# Designing a minibinder for a SprT family protein

Target, a SprT family protein from Paludifilum halophilum (possibly a single domain of it): MDEGALQAWVEEISLRDFKRPFRHRACLNRRLRTTGGRYFLSDHRIEVSHRHLEQLGKEVMVGVIRHELCHYHLHLQGKGYRHRDTDFKKLLAEVKGLRHTPPLPGSQRKERPYRYLLLCRSCGQKAYRKKRMDVGGSWS

Starting binder, 94 residues: MKKLTEEQAKELEKLLRELIEASERHEGEKTRVDAFKLKARLDGKWREYTFYPSKNEEVLDAKDDFSDYLFEHVDPDLIPDDFGPGLFIIIDLD

The two are predicted to dock like this:
């Protein structure tokens, strides 16, 4: 499925299941490995995992798209769009969206290197390395 | 490394403490696969945590509260695509 076909499919699901048009971008993302999709608050785009779509198929992935469209429509309506919000939980159930993406075959590989996210309050300390923090080392 | 605003640091500390407590209350519901790893400095001390997938709604909500805040307020473009296996968060809240 190419991105033009994905765009049309997301628009179809939005009208069919939510009775509202999807007016923003739907994109394939080839790097997603755990989540089947993402919704972006800043520009309202939806990304769909290329790997999950290929391996799980459209029948499973419609549930992922419904999940992201719950975020999209509730966010634009100024309603509770976060996973804990009652509005989100109710709409997700109504449209039969998935709370969690089914895993890909082989997603439990033991030897993948970690990706790091480094956050600090005061940041007055030594710079941290991307891989891991070495307590005994210093960086320059 | 991303510097947190004071508001971000306070909210992340609150949400992280709630996630840690919920995870400890429901440890018997873990799977054998890592969800993500976290090393945090709280109260002047570094601690490591591994958060596993859970069926428990309290743990899921606490995890989602933490990850939703990171995605919404800290950096939606830098959060690894999967808040799950292969992610290691290092956070200094002091």
């Amino acid at each position: 499925m190419d991105e033009g076909a994905l765009q049309a499919w997301v628009e179809e699901i939005s009208l069919r299941d939510f009775k509202r048009p999807f007016r923003h971008r739907a994109c394939l993302n080839r790097r997603l490995r755990t989540t089947g999709g993402r919704y972006f608050l800043s520009d309202h785009r939806i990304e769909v995992s290329h790997r999950h779509l290929e391996q799980l198929g459209k029948e499973v992935m419609v549930g992922v798209i419904r999940h992201e469209l719950c975020h999209y429509h509730l966010h634009l309506q100024g309603k509770g769009y976060r996973h804990r919000d009652t509005d989100f939980k109710k709409l997700l159930a109504e449209v039969k969206g998935l709370r969690h993406t089914p895993p890909l075959p082989g997603s439990q590989r033991k030897e993948r290197p970690y990706r790091y996210l480094l956050l600090c309050r005061s940041c007055g300390q030594k710079a941290y390395r991307k891989k891991r923090m070495d307590v005994g080392g210093s960086w320059s | 490394m991303k510097k947190l605003t004071e508001e971000q640091a306070k909210e992340l500390e609150k949400l992280l403490r709630e996630l840690i407590e919920a995870s400890e209350r429901h440890e018997g519901e873990k799977t054998r696969v890592d969800a993500f790893k976290l090393k945090a400095r709280l109260d002047g001390k570094w601690r490591e945590y591994t958060f596993y997938p859970s069926k428990n709604e309290e743990v899921l909500d606490a995890k989602d509260d933490f990850s939703d805040y990171l995605f919404e307020h800290v950096d939606p473009d830098l959060i690894p695509d999967d808040f799950g296996p292969g992610l290691f968060i290092i956070i200094d809240l002091d």

The starting binder's strand 3 pairs with the target strand around R115 to L119. Its helix 2 sets acidic side chains against target H83, R84, K89 and R99 and reaches on to F40 and L41, while the following loop meets target R31 to T34. All structures and binding outcomes here come from computation, and none has been measured.

Edits are always to the binder. Each design is built on the running best, initially the starting binder, and compared with it.

## 1. E72->L/P76->I/P80->F/D82->E

E72 in binder helix 2 rests against target L41. In the following loop, P76 grazes target F40, P80 grazes R38 and R115, and D82 hydrogen-bonds to R33 and T34. The combination is predicted to be very harmful, and no reliable bound arrangement emerges. Removing the prolines may loosen the loop, but the blame cannot be divided among the edits.

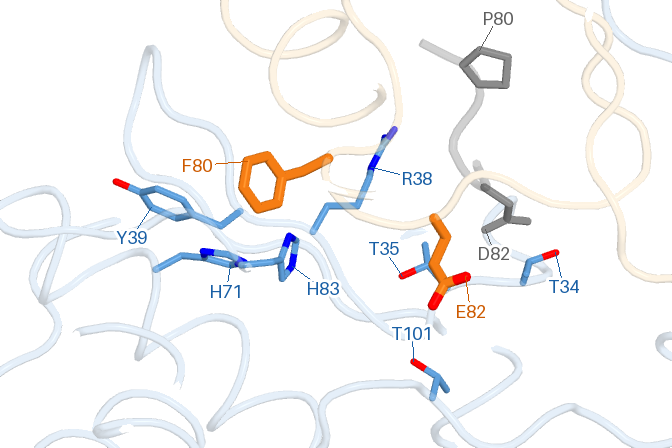
D82->E and P80->F overlaid on the earlier pose near target T34, R38 and Y39, with old side chains gray, new ones orange and target residues blue. The close-ups each come from a single predicted structure, whose polar contacts are dashed; the discussion ignores those that don't recur across predictions.

## 2. L60->F/D65->L

Both positions are in binder helix 2, where L60 touches target H100 and D65 forms a salt bridge with R84. The pair is expected to hurt badly, leaving the binder without a convincing placement. Leucine cannot pair with arginine's charge, and phenylalanine may crowd H100; either could be responsible.

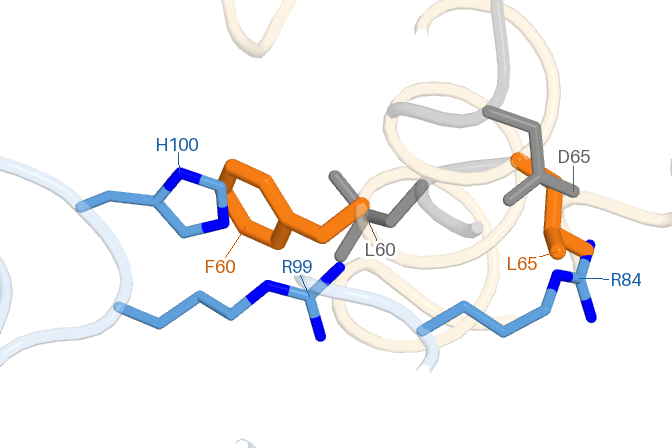
L60->F and D65->L overlaid on the earlier pose, with target R84, R99 and H100.

## 3. E6->L/K37->F

E6 in binder helix 1 makes a salt bridge with target R121, and K37 in strand 1 lies against Y114. This design is predicted to bind worse, and its position on the target is uncertain. Both edits trade a charged side chain for a hydrophobic one. Losing the R121 pairing is a plausible cost, though it is not tested alone.

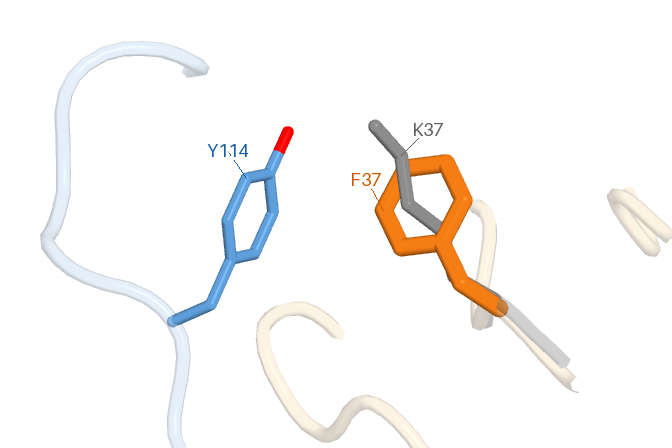
K37->F beside target Y114.

## 4. E72->L

This edit changes only the helix 2 glutamate that leans on target L41. Binding is predicted to be far worse, with no dependable pose. Leucine might seem a natural partner for another leucine, but the result suggests that the carboxylate matters on this basic target. This edit alone could account for the outcome of design 1.

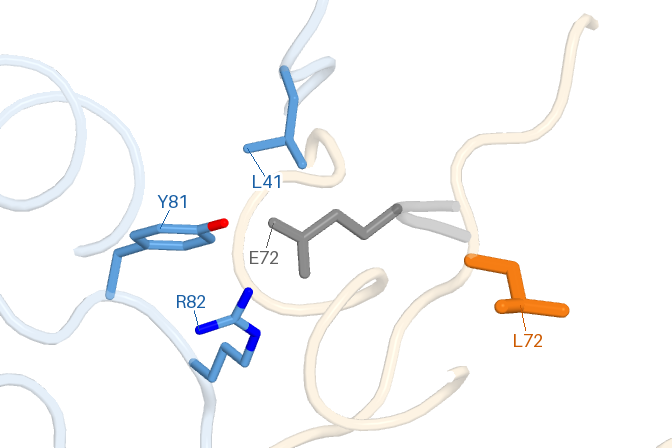
E72->L overlaid on the earlier pose, with target L41, Y81 and R82.

## 5. D64->P/D65->P/E72->L/D94->N

In binder helix 2, D64 touches target H83 and pairs with R99, D65 pairs with R84, and E72 meets L41. The terminal D94 only brushes target R121 and S122. The set is predicted to be severely harmful, and the complex cannot be modelled with confidence. Adjacent prolines probably break the helix as well as removing its salt bridges, although E72->L is already costly by itself.

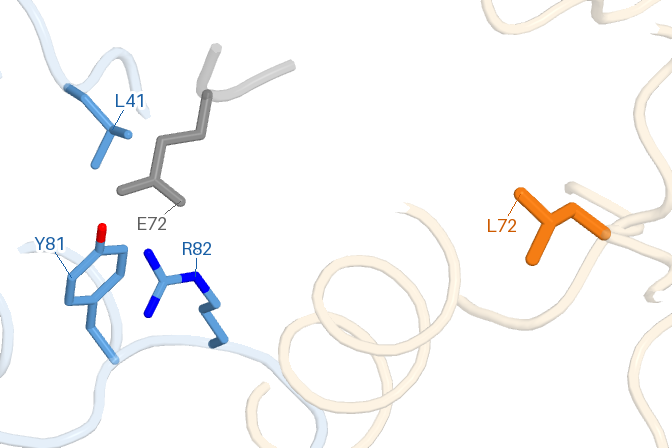
E72->L from this design, superimposed on the earlier pose near target L41, Y81 and R82.

## 6. E57->R

E57 in binder helix 2 forms salt bridges with target K89 and R99. Reversing its charge is expected to hurt greatly, and no trustworthy pose remains. The likely reason is that arginine turns attraction to these basic residues into repulsion.

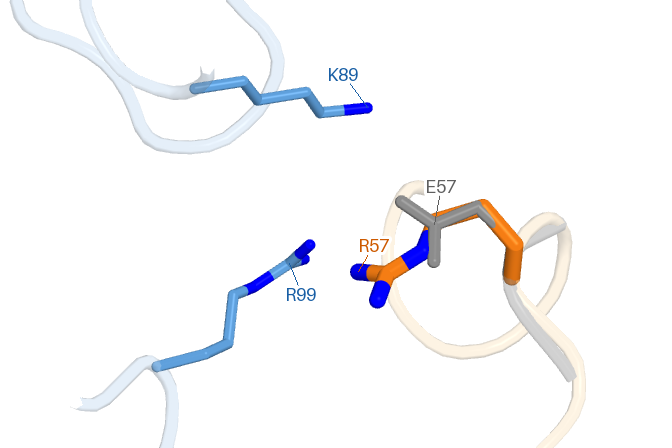
E57->R overlaid on the earlier pose, with target K89 and R99.

## 7. F71->R/F88->K

F71 in binder helix 2 sits against target F40. F88 in strand 3 lies on target Y114 and Y116, while its backbone bonds to R115 and L117. The pair is predicted to be harmful.

R71 finds no lasting partner. K88 keeps the backbone bonds and tyrosine contacts and also reaches target W139, while binder K37 loses Y114 and M1 loses Y128. The lost aromatic contact at position 71 may be the larger cost, but the edits are not separated.

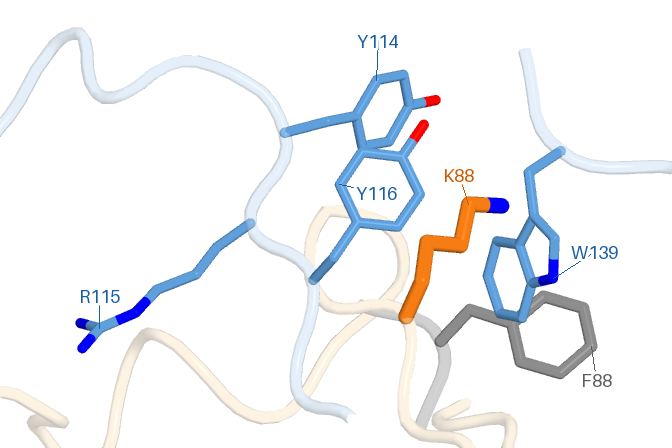
F88->K with the old binder laid onto the new pose, near target Y114, R115, Y116 and W139.

## 8. K3->R/L12->M

K3, in the binder's N-terminal loop, touches target C123, while L12 in helix 1 has no persistent contact with the target. The pair is predicted to be helpful, and this design becomes the running best.

R3 stays on C123, and M12 now reaches target L119. Elsewhere, binder L70 settles against L117, I79 makes a backbone hydrogen bond to R38, and D81 bonds to the backbone of T34. Methionine's longer, flexible chain may improve packing beside the paired strands, though the credit belongs to both edits together.

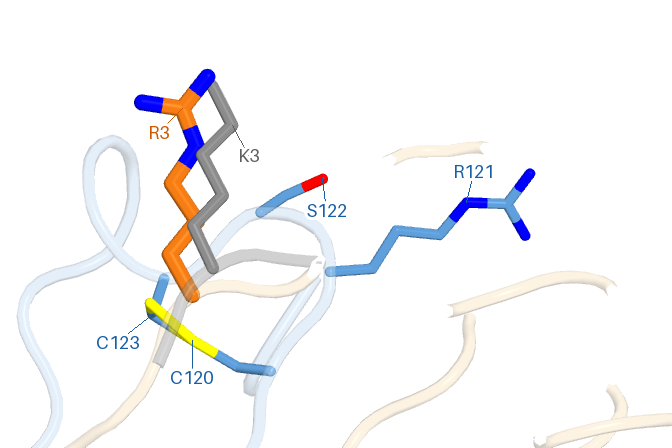
K3->R near target C120, R121, S122 and C123.

## 9. R3->Q/D61->S

Binder R3 touches target C123, and D61 in helix 2 forms salt bridges with R84, K89 and R99. This design is predicted to bind much worse.

Q3 preserves the C123 contact, but S61 manages only a hydrogen bond to R99. Binder E18 picks up a salt bridge with R84, while E72 loses one with R82. A short, neutral serine in the middle of the basic cluster is the more likely cause.

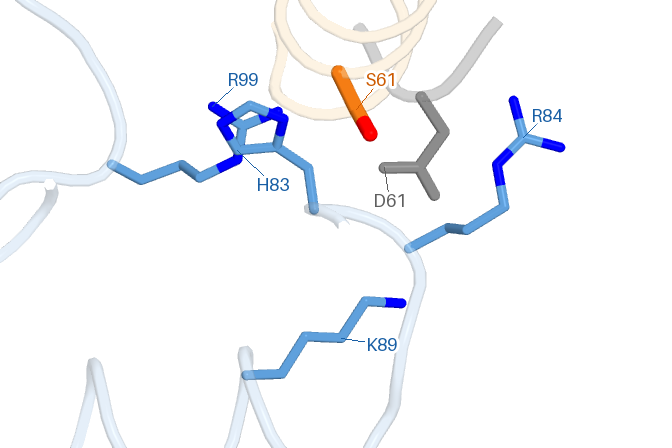
D61->S among target H83, R84, K89 and R99.

## 10. K37->V/F88->K

Binder K37 in strand 1 and F88 in strand 3 both touch target Y114, and F88 also lies on Y116 and pairs with the target strand. Together the edits are expected to hurt.

V37 no longer holds a contact, whereas K88 retains the tyrosines and the backbone pairing. Binder I79 and D81 lose hydrogen bonds to target R38, T34 and T35. Valine may be too short to reach Y114, but the local contacts do not explain those more distant losses.

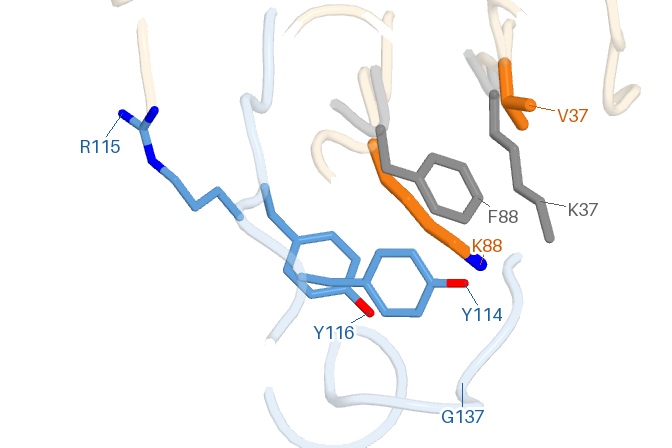
F88->K and K37->V near target Y114, R115 and Y116.

## 11. E13->A/D61->F/I79->M/D92->E

Binder E13 in helix 1 skims target R121, D61 pairs with R84, K89 and R99, and the backbone of loop residue I79 bonds to R38. D92 in strand 3 touches C120 and makes backbone bonds to L119 and R121. The set is predicted to be highly harmful, with no credible bound structure. Losing the charge at position 61 fits design 9, though neither design isolates it.

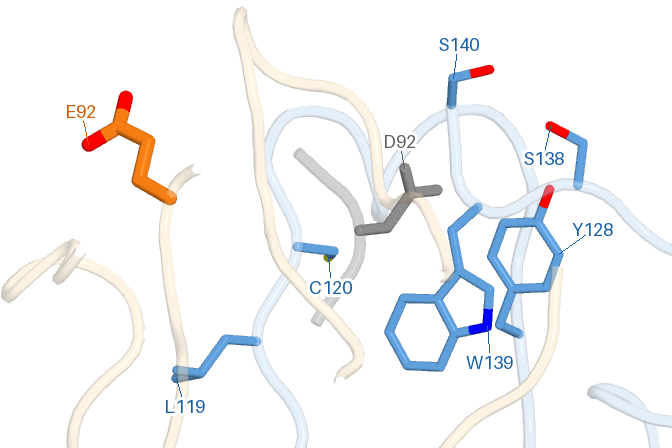
D92->E overlaid on the earlier pose, with target L119, C120, Y128 and W139.

## 12. L60->V

In the running best, L60 of binder helix 2 makes only glancing contact with target R99 and H100. The edit is expected to help, and it is carried forward as the new running best.

V60 touches those residues just as lightly, but the binder shifts. Its helix 1 engages the target, with E11 forming a salt bridge to R82, L15 resting on R82 and E18 on R84. The M12 contact with L119, the K37 contact with Y114 and the D68 bond to H83 disappear. The smaller side chain may allow this reseating, so the benefit appears to be indirect.

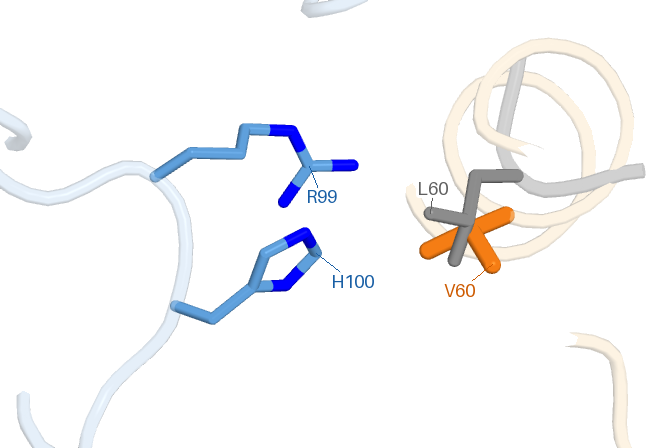
L60->V beside target R99 and H100.

## 13. E18->D/E27->P/V74->L/F88->K

E18 in binder helix 1 forms a salt bridge with target R84. Loop residues E27 and V74 have no consistent target partners, and F88 now only grazes Y116 and L117. This design is predicted to bind better and takes over as the running best.

D18 keeps the salt bridge, P27 stays clear of the target, and L74 reaches L117. K88 lies on Y114 and Y116, with backbone bonds to R115 and L117. Binder M12 regains L119 and R3 bonds to the backbone of S122, although E6 loses its salt bridge with R121. Closer packing along the target strand may explain the gain. F88->K also appears in designs 7 and 10, so its own effect remains unresolved.

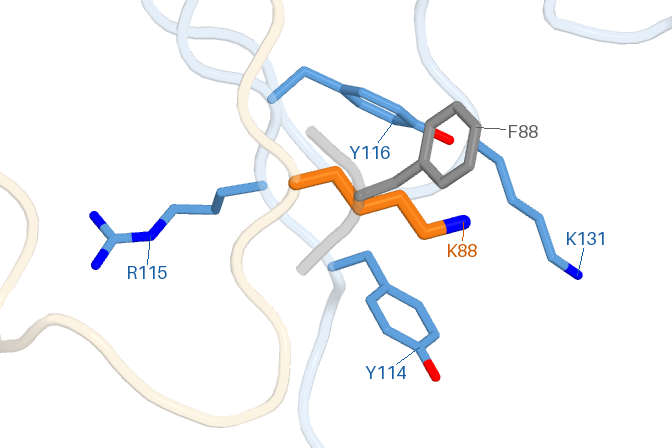
F88->K near target Y114, R115, Y116 and K131.

## 14. M1->N

The binder's first residue touches target G124. Replacing it is predicted to be harmless, with no clear gain, so the running best keeps M1. N1 makes no stable contact, and binder P85 loses touch with target R109. These peripheral contacts apparently contribute little.

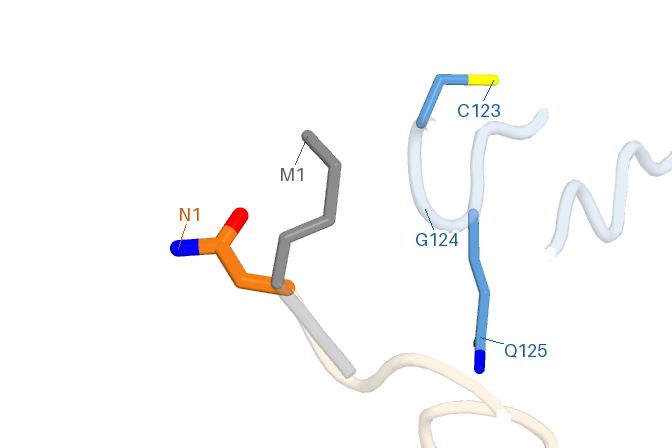
M1->N near target C123, G124 and Q125.

## 15. D65->N

D65 in binder helix 2 now nestles against target R82, H83 and R84. It hydrogen-bonds to H83 and to the backbone of H83 and R84, and forms a salt bridge with R84. The edit is expected to hurt severely, leaving the pose unresolved. Asparagine is almost the same size, so the loss probably comes from removing the charge and replacing an accepting oxygen with a hydrogen-bond donor.

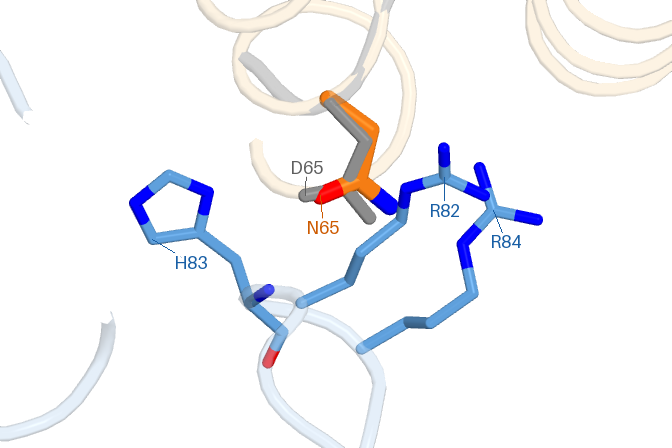
D65->N overlaid on the earlier pose, with target R82, H83 and R84.

## 16. E72->V

In the running best, binder E72 lies against target F40 and L41 and hydrogen-bonds to S42 and to the backbone of L41 and S42. Valine is predicted to be very harmful, and no firm placement is found. Like leucine in design 4, it cannot accept hydrogen bonds, which supports the idea that this position needs a polar tip.

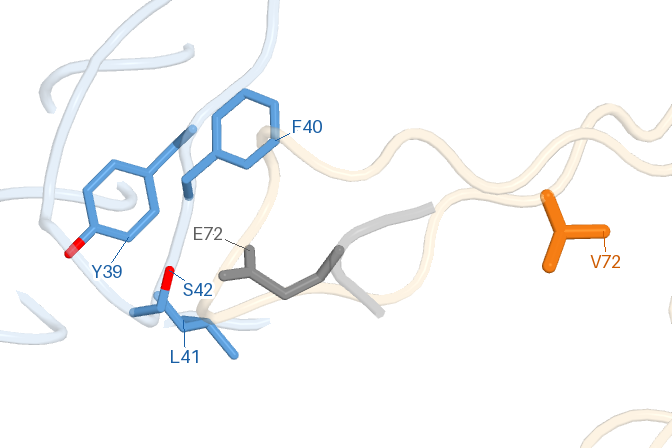
E72->V overlaid on the earlier pose, with target Y39, F40, L41 and S42.

## 17. D65->E/D92->S

Binder D65 grips the target loop from R82 to R84, while D92 touches C120 and pairs through its backbone with L119 and R121. The design is predicted to bind far worse and has no well-defined pose. Glutamate keeps the charge but may be too long for the loop's hydrogen bonds. The change at position 92 could also contribute.

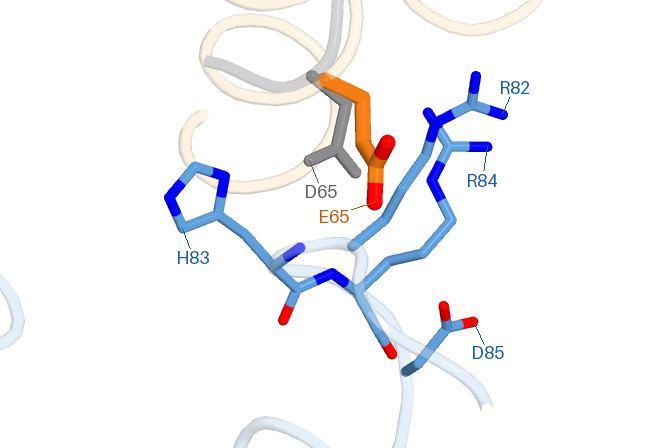
D65->E overlaid on the earlier pose, with target R82, H83, R84 and D85.

## 18. L15->F/D18->V/D68->N/P76->A

In binder helix 1, L15 rests on target R82 and D18 pairs with R84. D68 in helix 2 lightly touches target H71 and H83, and loop residue P76 brushes R31. These edits are expected to hurt.

F15 and V18 stay against their arginines, N68 remains marginal, and A76 makes no regular contact. The salt bridge at position 18 is gone, as is the one between binder E11 and target R82. New contacts from binder M1 and K2 to target L118 apparently do not compensate. Weaker charge pairing along helix 1 is a reasonable explanation, though no edit is isolated.

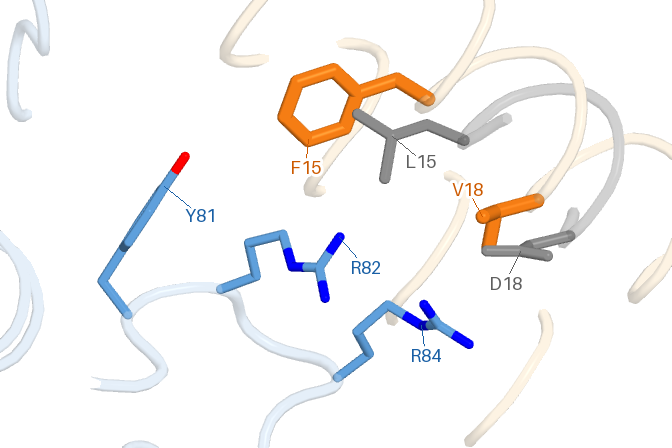
L15->F and D18->V near target Y81, R82 and R84.

## 19. E6->Y/D64->Y

Binder E6 in helix 1 lies against target R121, and D64 in helix 2 touches H83 and forms a salt bridge with R99. The pair is predicted to be strongly harmful, with no reliable model of the complex. Tyrosine at position 64 removes a charge pair and may crowd H83, but position 6 could share the blame.

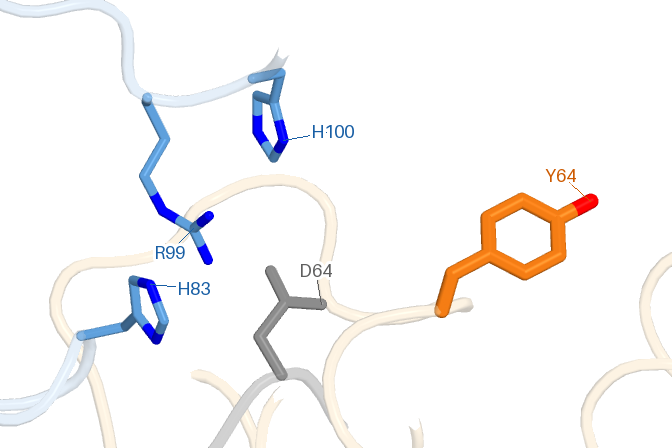
D64->Y overlaid on the earlier pose, with target H83, R99 and H100.

## The final binder

Design 13 is the overall best. It carries K3->R/L12->M/E18->D/E27->P/L60->V/V74->L/F88->K and is predicted to bind far better than the starting binder, with a confidently modelled interface.

Final sequence: MKRLTEEQAKEMEKLLRDLIEASERHPGEKTRVDAFKLKARLDGKWREYTFYPSKNEEVVDAKDDFSDYLFEHLDPDLIPDDFGPGLKIIIDLD

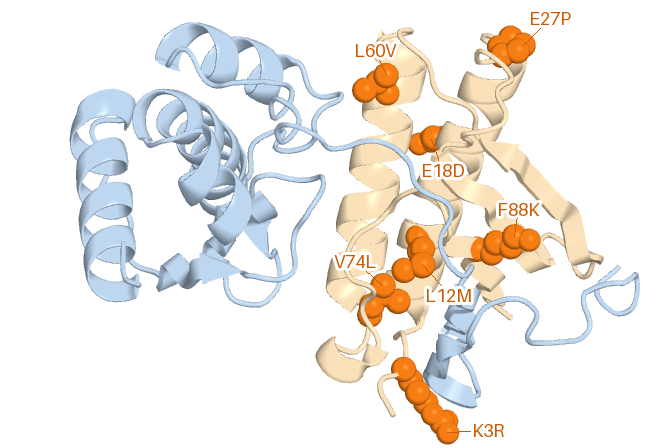
The whole final complex, with the target pale blue, the binder pale orange and side chains that differ from the start shown as orange spheres.

## What this target wants

The predictions favor an acidic face on binder helix 2 against target H83, R84, K89 and R99. Single edits support glutamate at 57, aspartate at 65 and, toward target L41 and S42, glutamate at 72. Aspartates at 61 and 64 also look important, though that evidence comes from combined edits. Acidic residues at 11 and 18 extend the charge pairing to target R82 and R84, and valine is preferred to leucine at 60.

The other modelled anchor is the backbone pairing of binder positions 86, 88, 90 and 92 with the target stretch from R115 to R121. The favored design flanks it with hydrophobic side chains, M12 on target L119, L74 on L117 and I90 on L118, M133 and W139. A long side chain at 88, either lysine or phenylalanine, can lie along the target's tyrosines, while position 1 appears tolerant.

Above all, the predictions argue against neutralizing or reversing the key acidic residues of helix 2. Even aspartate to asparagine at 65 is expected to be costly, as is a hydrophobic side chain at 72. Designs that put prolines or new aromatic residues into this helix also fare poorly, although always alongside other edits.